Engineer: The surface this binder covers is a long, largely nonpolar stretch of helices and adjoining loops on a WXG100 family type VII secretion target from Actinomycetes.

The target sequence is: MRPQELYGQVGMTHEVLSGIVDQLRQLVASAEVWDRSALTVDDSSVMTVDGCVDSVIEELRSCADSLDLAVGHAEAAWSASSRIGDQGK

The starting design, a 78-residue minibinder that meets it with two helices, is: MTEVEQREAFVAQEKQLLAAIESLIAFIENFKDSEDNDLRSLARKLLKAMKRLARHLKFAIRPEEILLAGNRAPAARQ

Computed backbone of the complex, before any changes:
Amino acid sequence: MRPQELYGQVGMTHEVLSGIVDQLRQLVASAEVWDRSALTVDDSSVMTVDGCVDSVIEELRSCADSLDLAVGHAEAAWSASSRIGDQGK
Amino acid sequence: MTEVEQREAFVAQEKQLLAAIESLIAFIENFKDSEDNDLRSLARKLLKAMKRLARHLKFAIRPEEILLAGNRAPAARQ
Repeated sequence: MRPQELYGQVGMTHEVLSGIVDQLRQLVASAEVWDRSALTVDDSSVMTVDGCVDSVIEELRSCADSLDLAVGHAEAAWSASSRIGDQGK
Repeated sequence: MTEVEQREAFVAQEKQLLAAIESLIAFIENFKDSEDNDLRSLARKLLKAMKRLARHLKFAIRPEEILLAGNRAPAARQ
């Protein structure tokens, strides 16, 4: 793989990850306003509606937090590639 | 749009995000053994974070499918 292709692909990863962060934040906001009284669970003696909805919100928030970390790593890689300015042979 | 259809669309969007994340993981794995020390180190950090992200998204999808199955039960309507 050529250095220019590597640099461009690192930048593309950063852009995709940033877009996914926005989608995850929108999903969290949607789940936070679900009408829990309108939901039911089937065949689960250990899962409640509140347990399921709380899990969705918590896991989606944790997903967004993990993605913020990944975005930071991609941003650092993109910056380092740009600062080199040379194809590295 | 019915409540069931809204939940199905929500799950479908999450599954689409998961597929995109898994594609990115596969792409980044091409760099985990790069001869460039800085890129190699960063690819490995990215993979760790993104695999954790994929796991959290799968864990979010699972309880949503439980809710969806409960709302589709053949003998029950809300």

Analyst: Structures and outcomes here are all computed rather than measured, with each change in binding reflecting how a model rates that variant's predicted interface.

Engineer: The first round makes I28W, in binder helix 1. What happens?

Analyst: It is predicted to strengthen binding greatly and becomes the current lead. The isoleucine has no consistent partner, whereas tryptophan lies against target L6 and V10 and hydrogen-bonds to T13. The larger ring probably bridges a gap, offering both a nonpolar face and an NH donor.

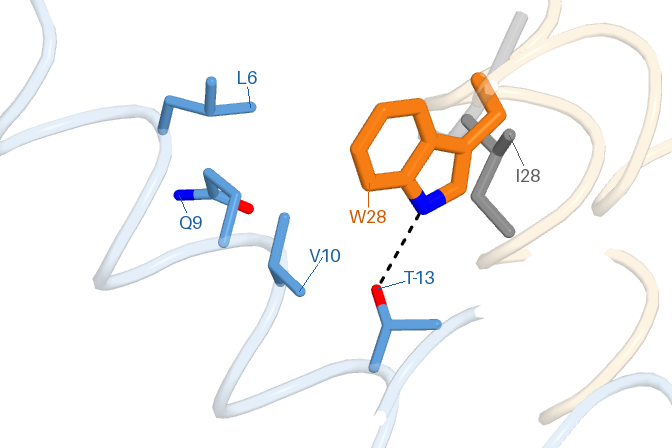
I28W beside target L6, Q9, V10 and T13, with the old side chain gray, the new one orange and target residues blue. Throughout, dashed lines are the polar contacts of just the one model drawn; the text counts only contacts that most of the models share.

Engineer: What about F31K, a turn further along?

Analyst: Predicted binding is about the same, so the current lead stays. Both side chains touch target M1, and binder L39 now reaches it too. Lysine's hydrocarbon stem may be an adequate substitute for the ring here.

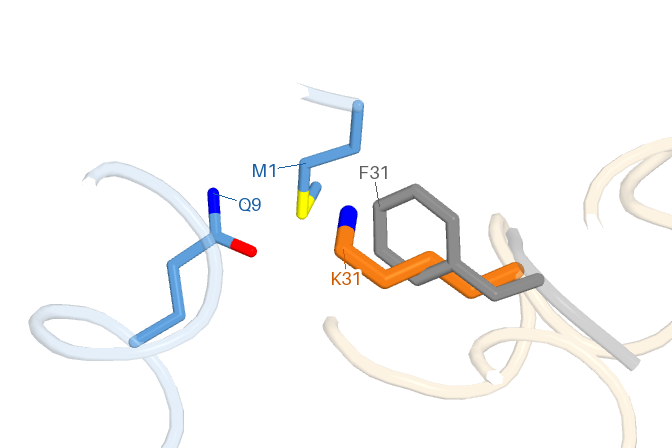
F31K with target M1 and Q9.

Engineer: And R52K, in helix 2?

Analyst: That is neutral in silico and is not kept. Either long, positive side chain rests against target S66, which suggests that arginine's guanidinium group adds nothing special.

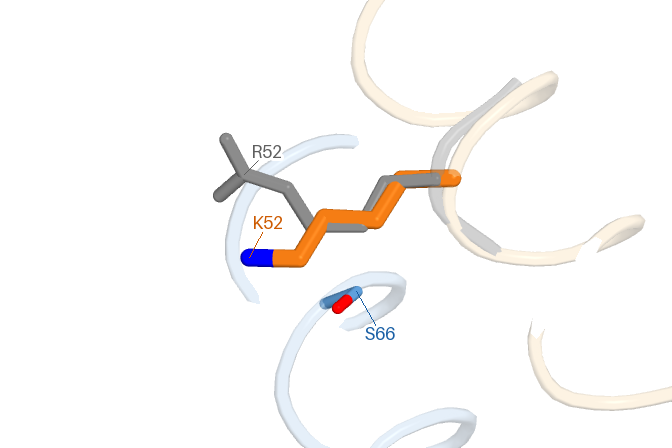
R52K next to target S66.

Engineer: How does E3F do, near the start of helix 1?

Analyst: It underperforms the current lead in silico. Phenylalanine touches target loop residue L39, just as glutamate does, while binder F10 trades target V56 for S30. The ring finds no new partner and may disturb the packing nearby.

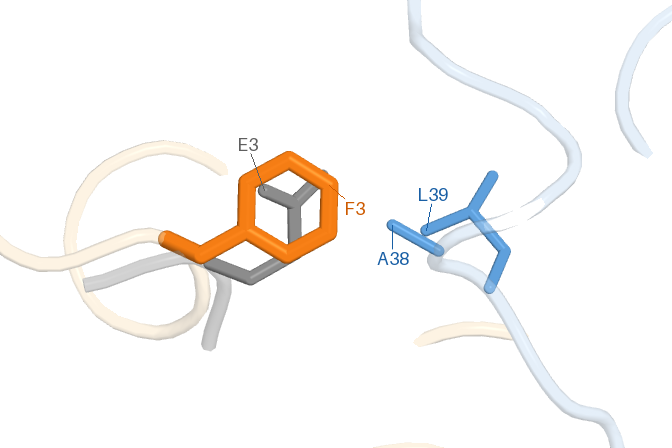
E3F with target A38 and L39.

Engineer: This round edits both helices, with R7I+L53W. What comes of it?

Analyst: The pair leaves predicted binding essentially unchanged, and neither edit is carried forward. Binder I7 keeps target W34 and adds L39. Binder W53 keeps target C63 and L67 and adds I20 and L24. However, binder E3 comes close to the like-charged target D35, and binder E64 loses target W34. Gains and costs may cancel, though the two edits cannot be judged separately.

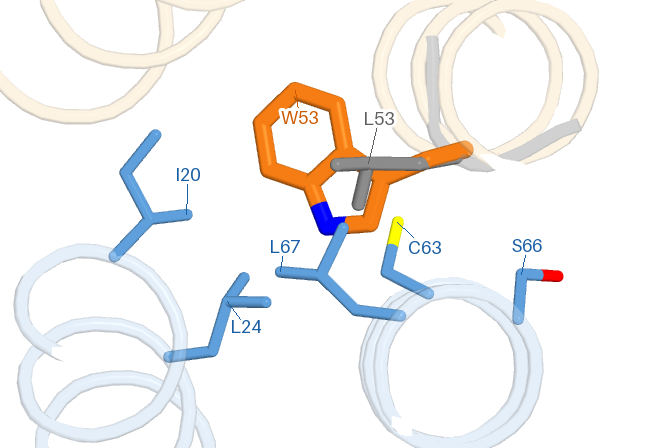
L53W among target I20, L24, C63, S66 and L67.

Engineer: What does K45R do in helix 2?

Analyst: It is computed to be neutral, so lysine stays. Arginine preserves both the positive charge and the contact with target H73, and gains nothing else.

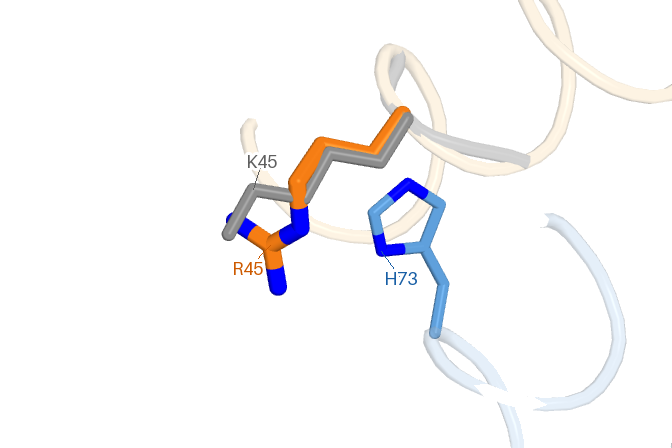
K45R beside target H73.

Engineer: Back in helix 1, how does F10L fare?

Analyst: It is predicted to weaken binding and is set aside. Phenylalanine spans target L27, A31, W34, V56 and L60, of which leucine retains only L27. Binder E14 picks up target L27, but binder Q13 loses it, and binder L17 loses target L24. Leucine is nonpolar too, yet its shape seems to cover this broad patch poorly.

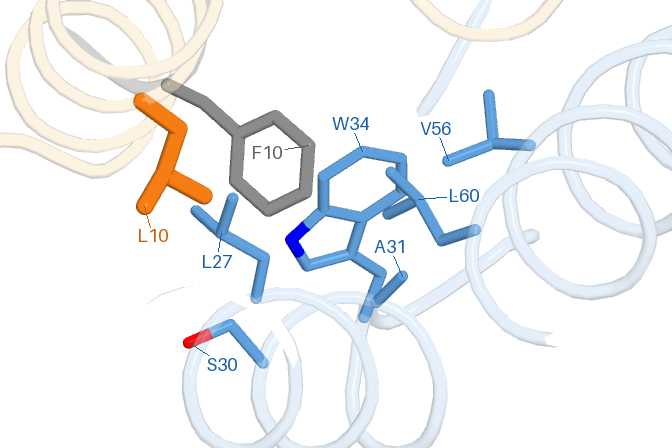
F10L with target L27, A31, W34, V56 and L60.

Engineer: And L53G, in the middle of helix 2?

Analyst: This outperforms the current lead by a wide margin in silico and is carried forward with I28W. Leucine sits against target C63 and L67, while glycine only grazes those residues and S66. Elsewhere, binder I21, L42 and A60 gain target L67, H73 and E59, respectively, and binder L46 loses target A74.

Glycine usually costs helix stability, but removing the side chain may let both helices settle differently against the target. Simple crowding is an incomplete explanation, since the much bulkier tryptophan is tolerated here alongside R7I.

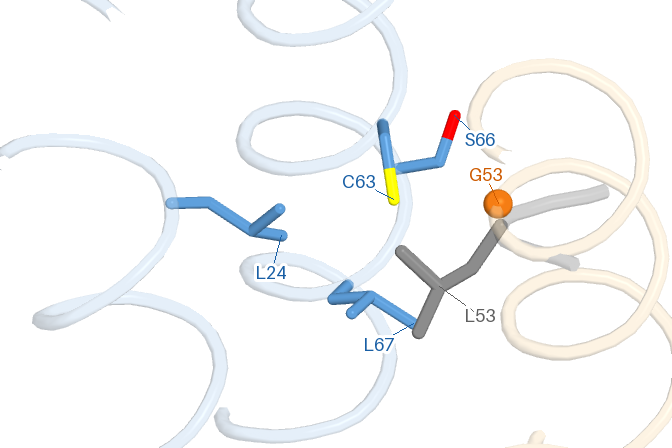
L53G facing target L24, C63, S66 and L67.

Engineer: E14K reverses a charge in helix 1. What is the result?

Analyst: The reversal is computed to be unfavorable, so glutamate remains. Both side chains touch target L60. Binder R7 gains target L39, but binder F10 loses target A31 and binder P63 loses target V56. The cost may lie in that altered packing, as the contacts show no charge pairing that would explain it.

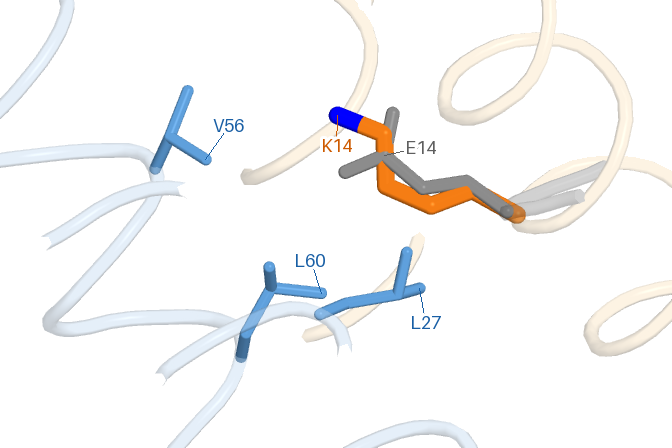
E14K near target L27, V56 and L60.

Engineer: What about K45A+A60S, both in helix 2?

Analyst: The pair ties with the current lead in silico and is not adopted. Binder A45 still touches target H73, and binder S60 keeps alanine's contacts with target E59 and L60. A long, charged side chain appears dispensable at the first site, and a small hydroxyl acceptable at the second.

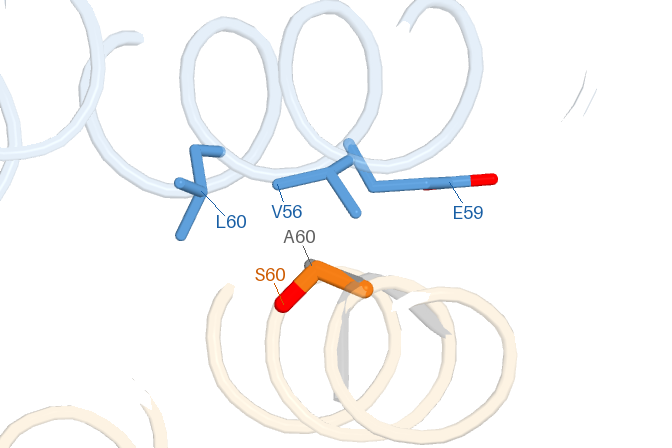
A60S with target V56, E59 and L60.

Engineer: On the same helix, how does M50L+P63Y compare?

Analyst: There is no clear change in predicted binding, so the current lead stands. Leucine takes over methionine's contact with target L17. Proline lies against target C52, S55 and V56, whereas tyrosine keeps S55 and reaches M47 and E59 instead. Binder L24, A60 and L67 lose target V16, E59 and L39, respectively. This looks like a rearrangement without net benefit.

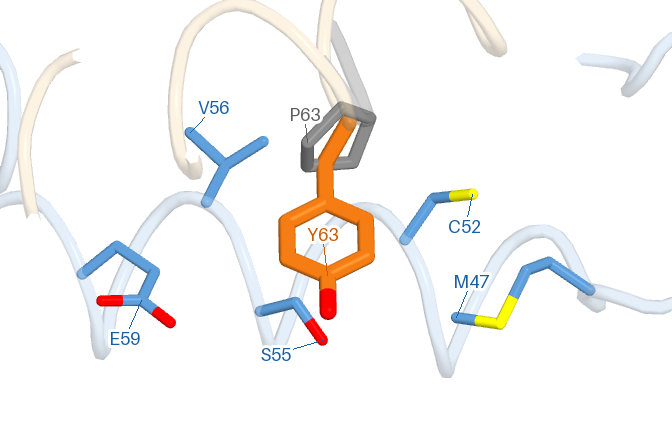
P63Y among target M47, C52, S55, V56 and E59.

Engineer: And L17F+H56E, with one edit in each helix?

Analyst: Together they are computed to be neutral, and neither is kept. Phenylalanine meets the same target I20, Q23 and L24 as leucine. At binder position 56, histidine's hydrogen bond to target E59 gives way to glutamate's bonds to target S66 and the C63 backbone. Other contacts shift, with binder F10 losing target A31 and V56. The new hydrogen bonds may only make up for what is lost.

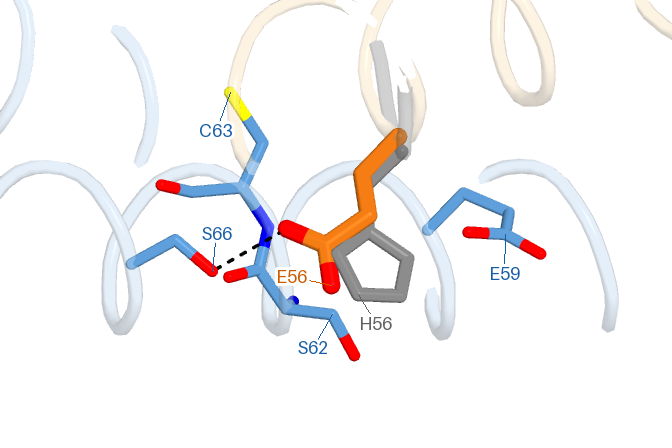
H56E with target E59, S62, C63 and S66.

Engineer: K45R comes up again, now with glycine at binder position 53. How does it do?

Analyst: Once more it makes no real difference in silico, and lysine is retained. Either residue touches target H73, as alanine does, so this contact seems undemanding.

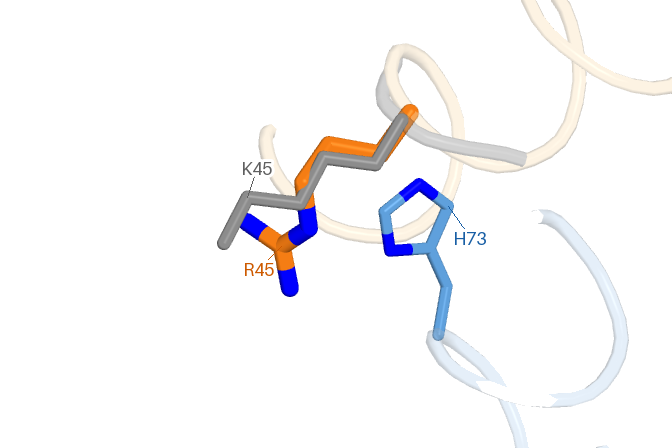
K45R alongside target H73.

Engineer: What happens with E3A in helix 1?

Analyst: Predicted binding holds steady, and the current lead is unchanged. Alanine gives up glutamate's contact with target L39, so that contact appears to matter little. This also suggests that the trouble with E3F comes from adding the ring more than from removing the charge.

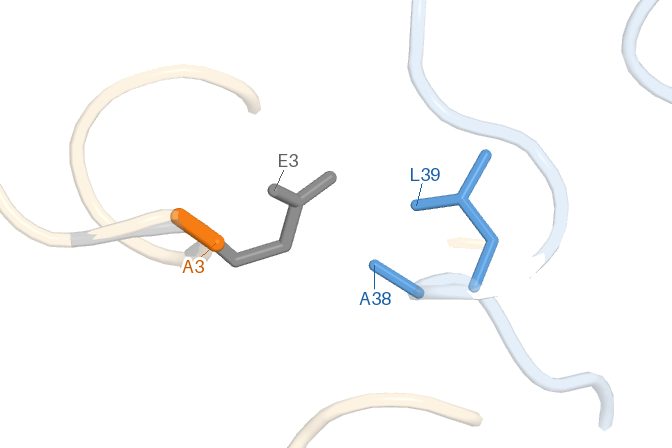
E3A near target A38 and L39.

Engineer: How about A49I+A60E, in helix 2?

Analyst: The combination is predicted to weaken binding and is dropped. Binder I49 keeps target A70 and adds L69 and S66, with a backbone hydrogen bond to the latter. Binder E60 adds target V56 to E59 and L60. Meanwhile, binder L42, R52 and P63 lose target H73, S66 and V56, respectively. Larger side chains may prop the helix away, and glutamate beside target E59 could be repelled, but neither edit can be blamed alone.

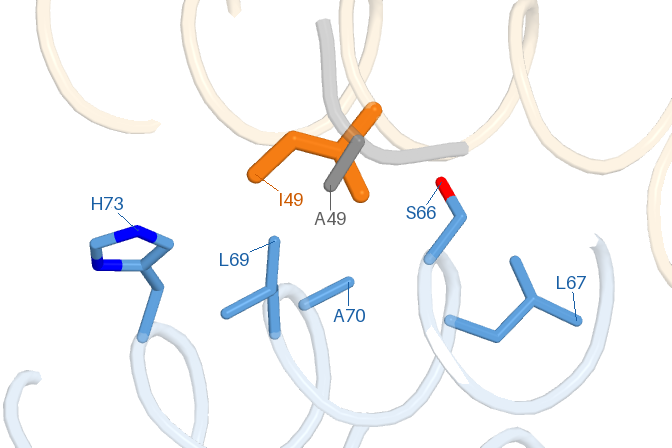
A49I with target S66, L67, L69, A70 and H73.

Engineer: This round pairs an edit in helix 1 with one at the far end of helix 2, F10I+P74R. What is the outcome?

Analyst: The pair is computed to be favorable and joins the current lead. Isoleucine keeps only target W34 from phenylalanine's broad patch. Where proline has no lasting contact, arginine hydrogen-bonds to the backbone of target A38 and rests against T40. Binder R7 gains target L39, and binder E64 moves from target W34 to V56. Binder L57 loses target C63, and binder G70 loses its backbone hydrogen bond to target T40.

Arginine suits exposed loop carbonyls, so its new hold may outweigh the reduced packing at binder position 10. Neither edit appears alone, however, so the credit belongs to the pair.

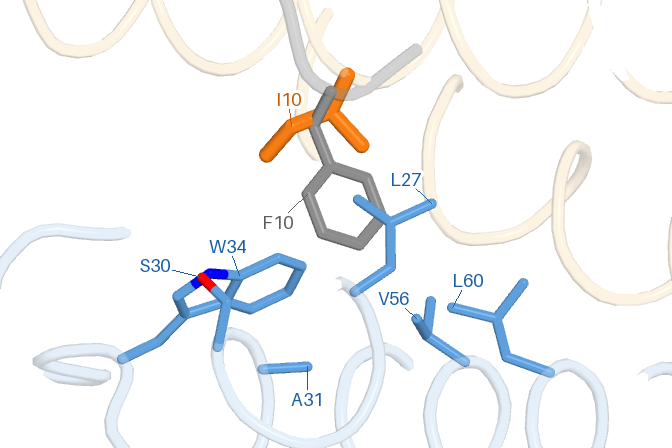
F10I with target L27, A31, W34, V56 and L60.

Engineer: Which design comes out best overall?

Analyst: The one carrying I28W+L53G+F10I+P74R. It far outperforms the start in silico, and its interface is predicted with confidence.

Its sequence is: MTEVEQREAIVAQEKQLLAAIESLIAFWENFKDSEDNDLRSLARKLLKAMKRGARHLKFAIRPEEILLAGNRARAARQ

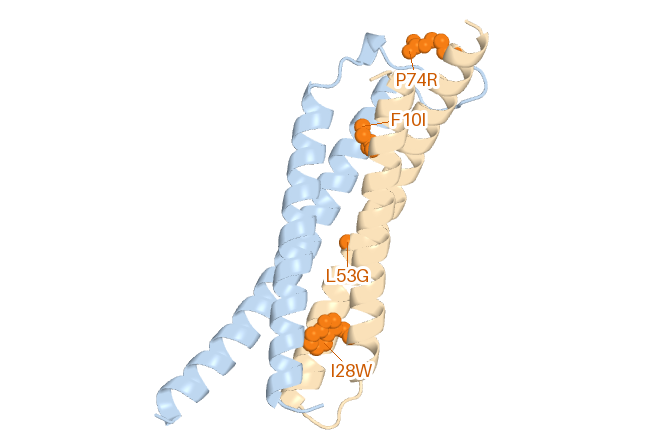
The whole final complex, with the target pale blue, the binder pale orange and the side chains that differ from the start as orange spheres.

Engineer: So what does this target want from a binder?

Analyst: The predictions favor a long nonpolar face with a few well-placed hydrogen bonds. The clearest preferences are tryptophan at binder position 28, reaching target L6, V10 and T13, and glycine at binder position 53, opposite target C63 and L67. Binder L17, I21 and L24 cover the target helix from T13 to L24, while binder P63, I66 and L67 gather around target C52. Arginine at binder position 74, meeting the target loop at A38 and T40, is favored together with isoleucine at position 10.

On the binder, the predictions argue against leucine as a lone replacement for F10, phenylalanine at position 3, lysine at position 14, and the bulkier A49I+A60E pair. Binder positions 31, 45 and 52 accept the alternatives tried without benefit. Extra contacts at an edited residue do not reliably improve predicted binding, so each side chain is best judged by how the whole interface fits around it.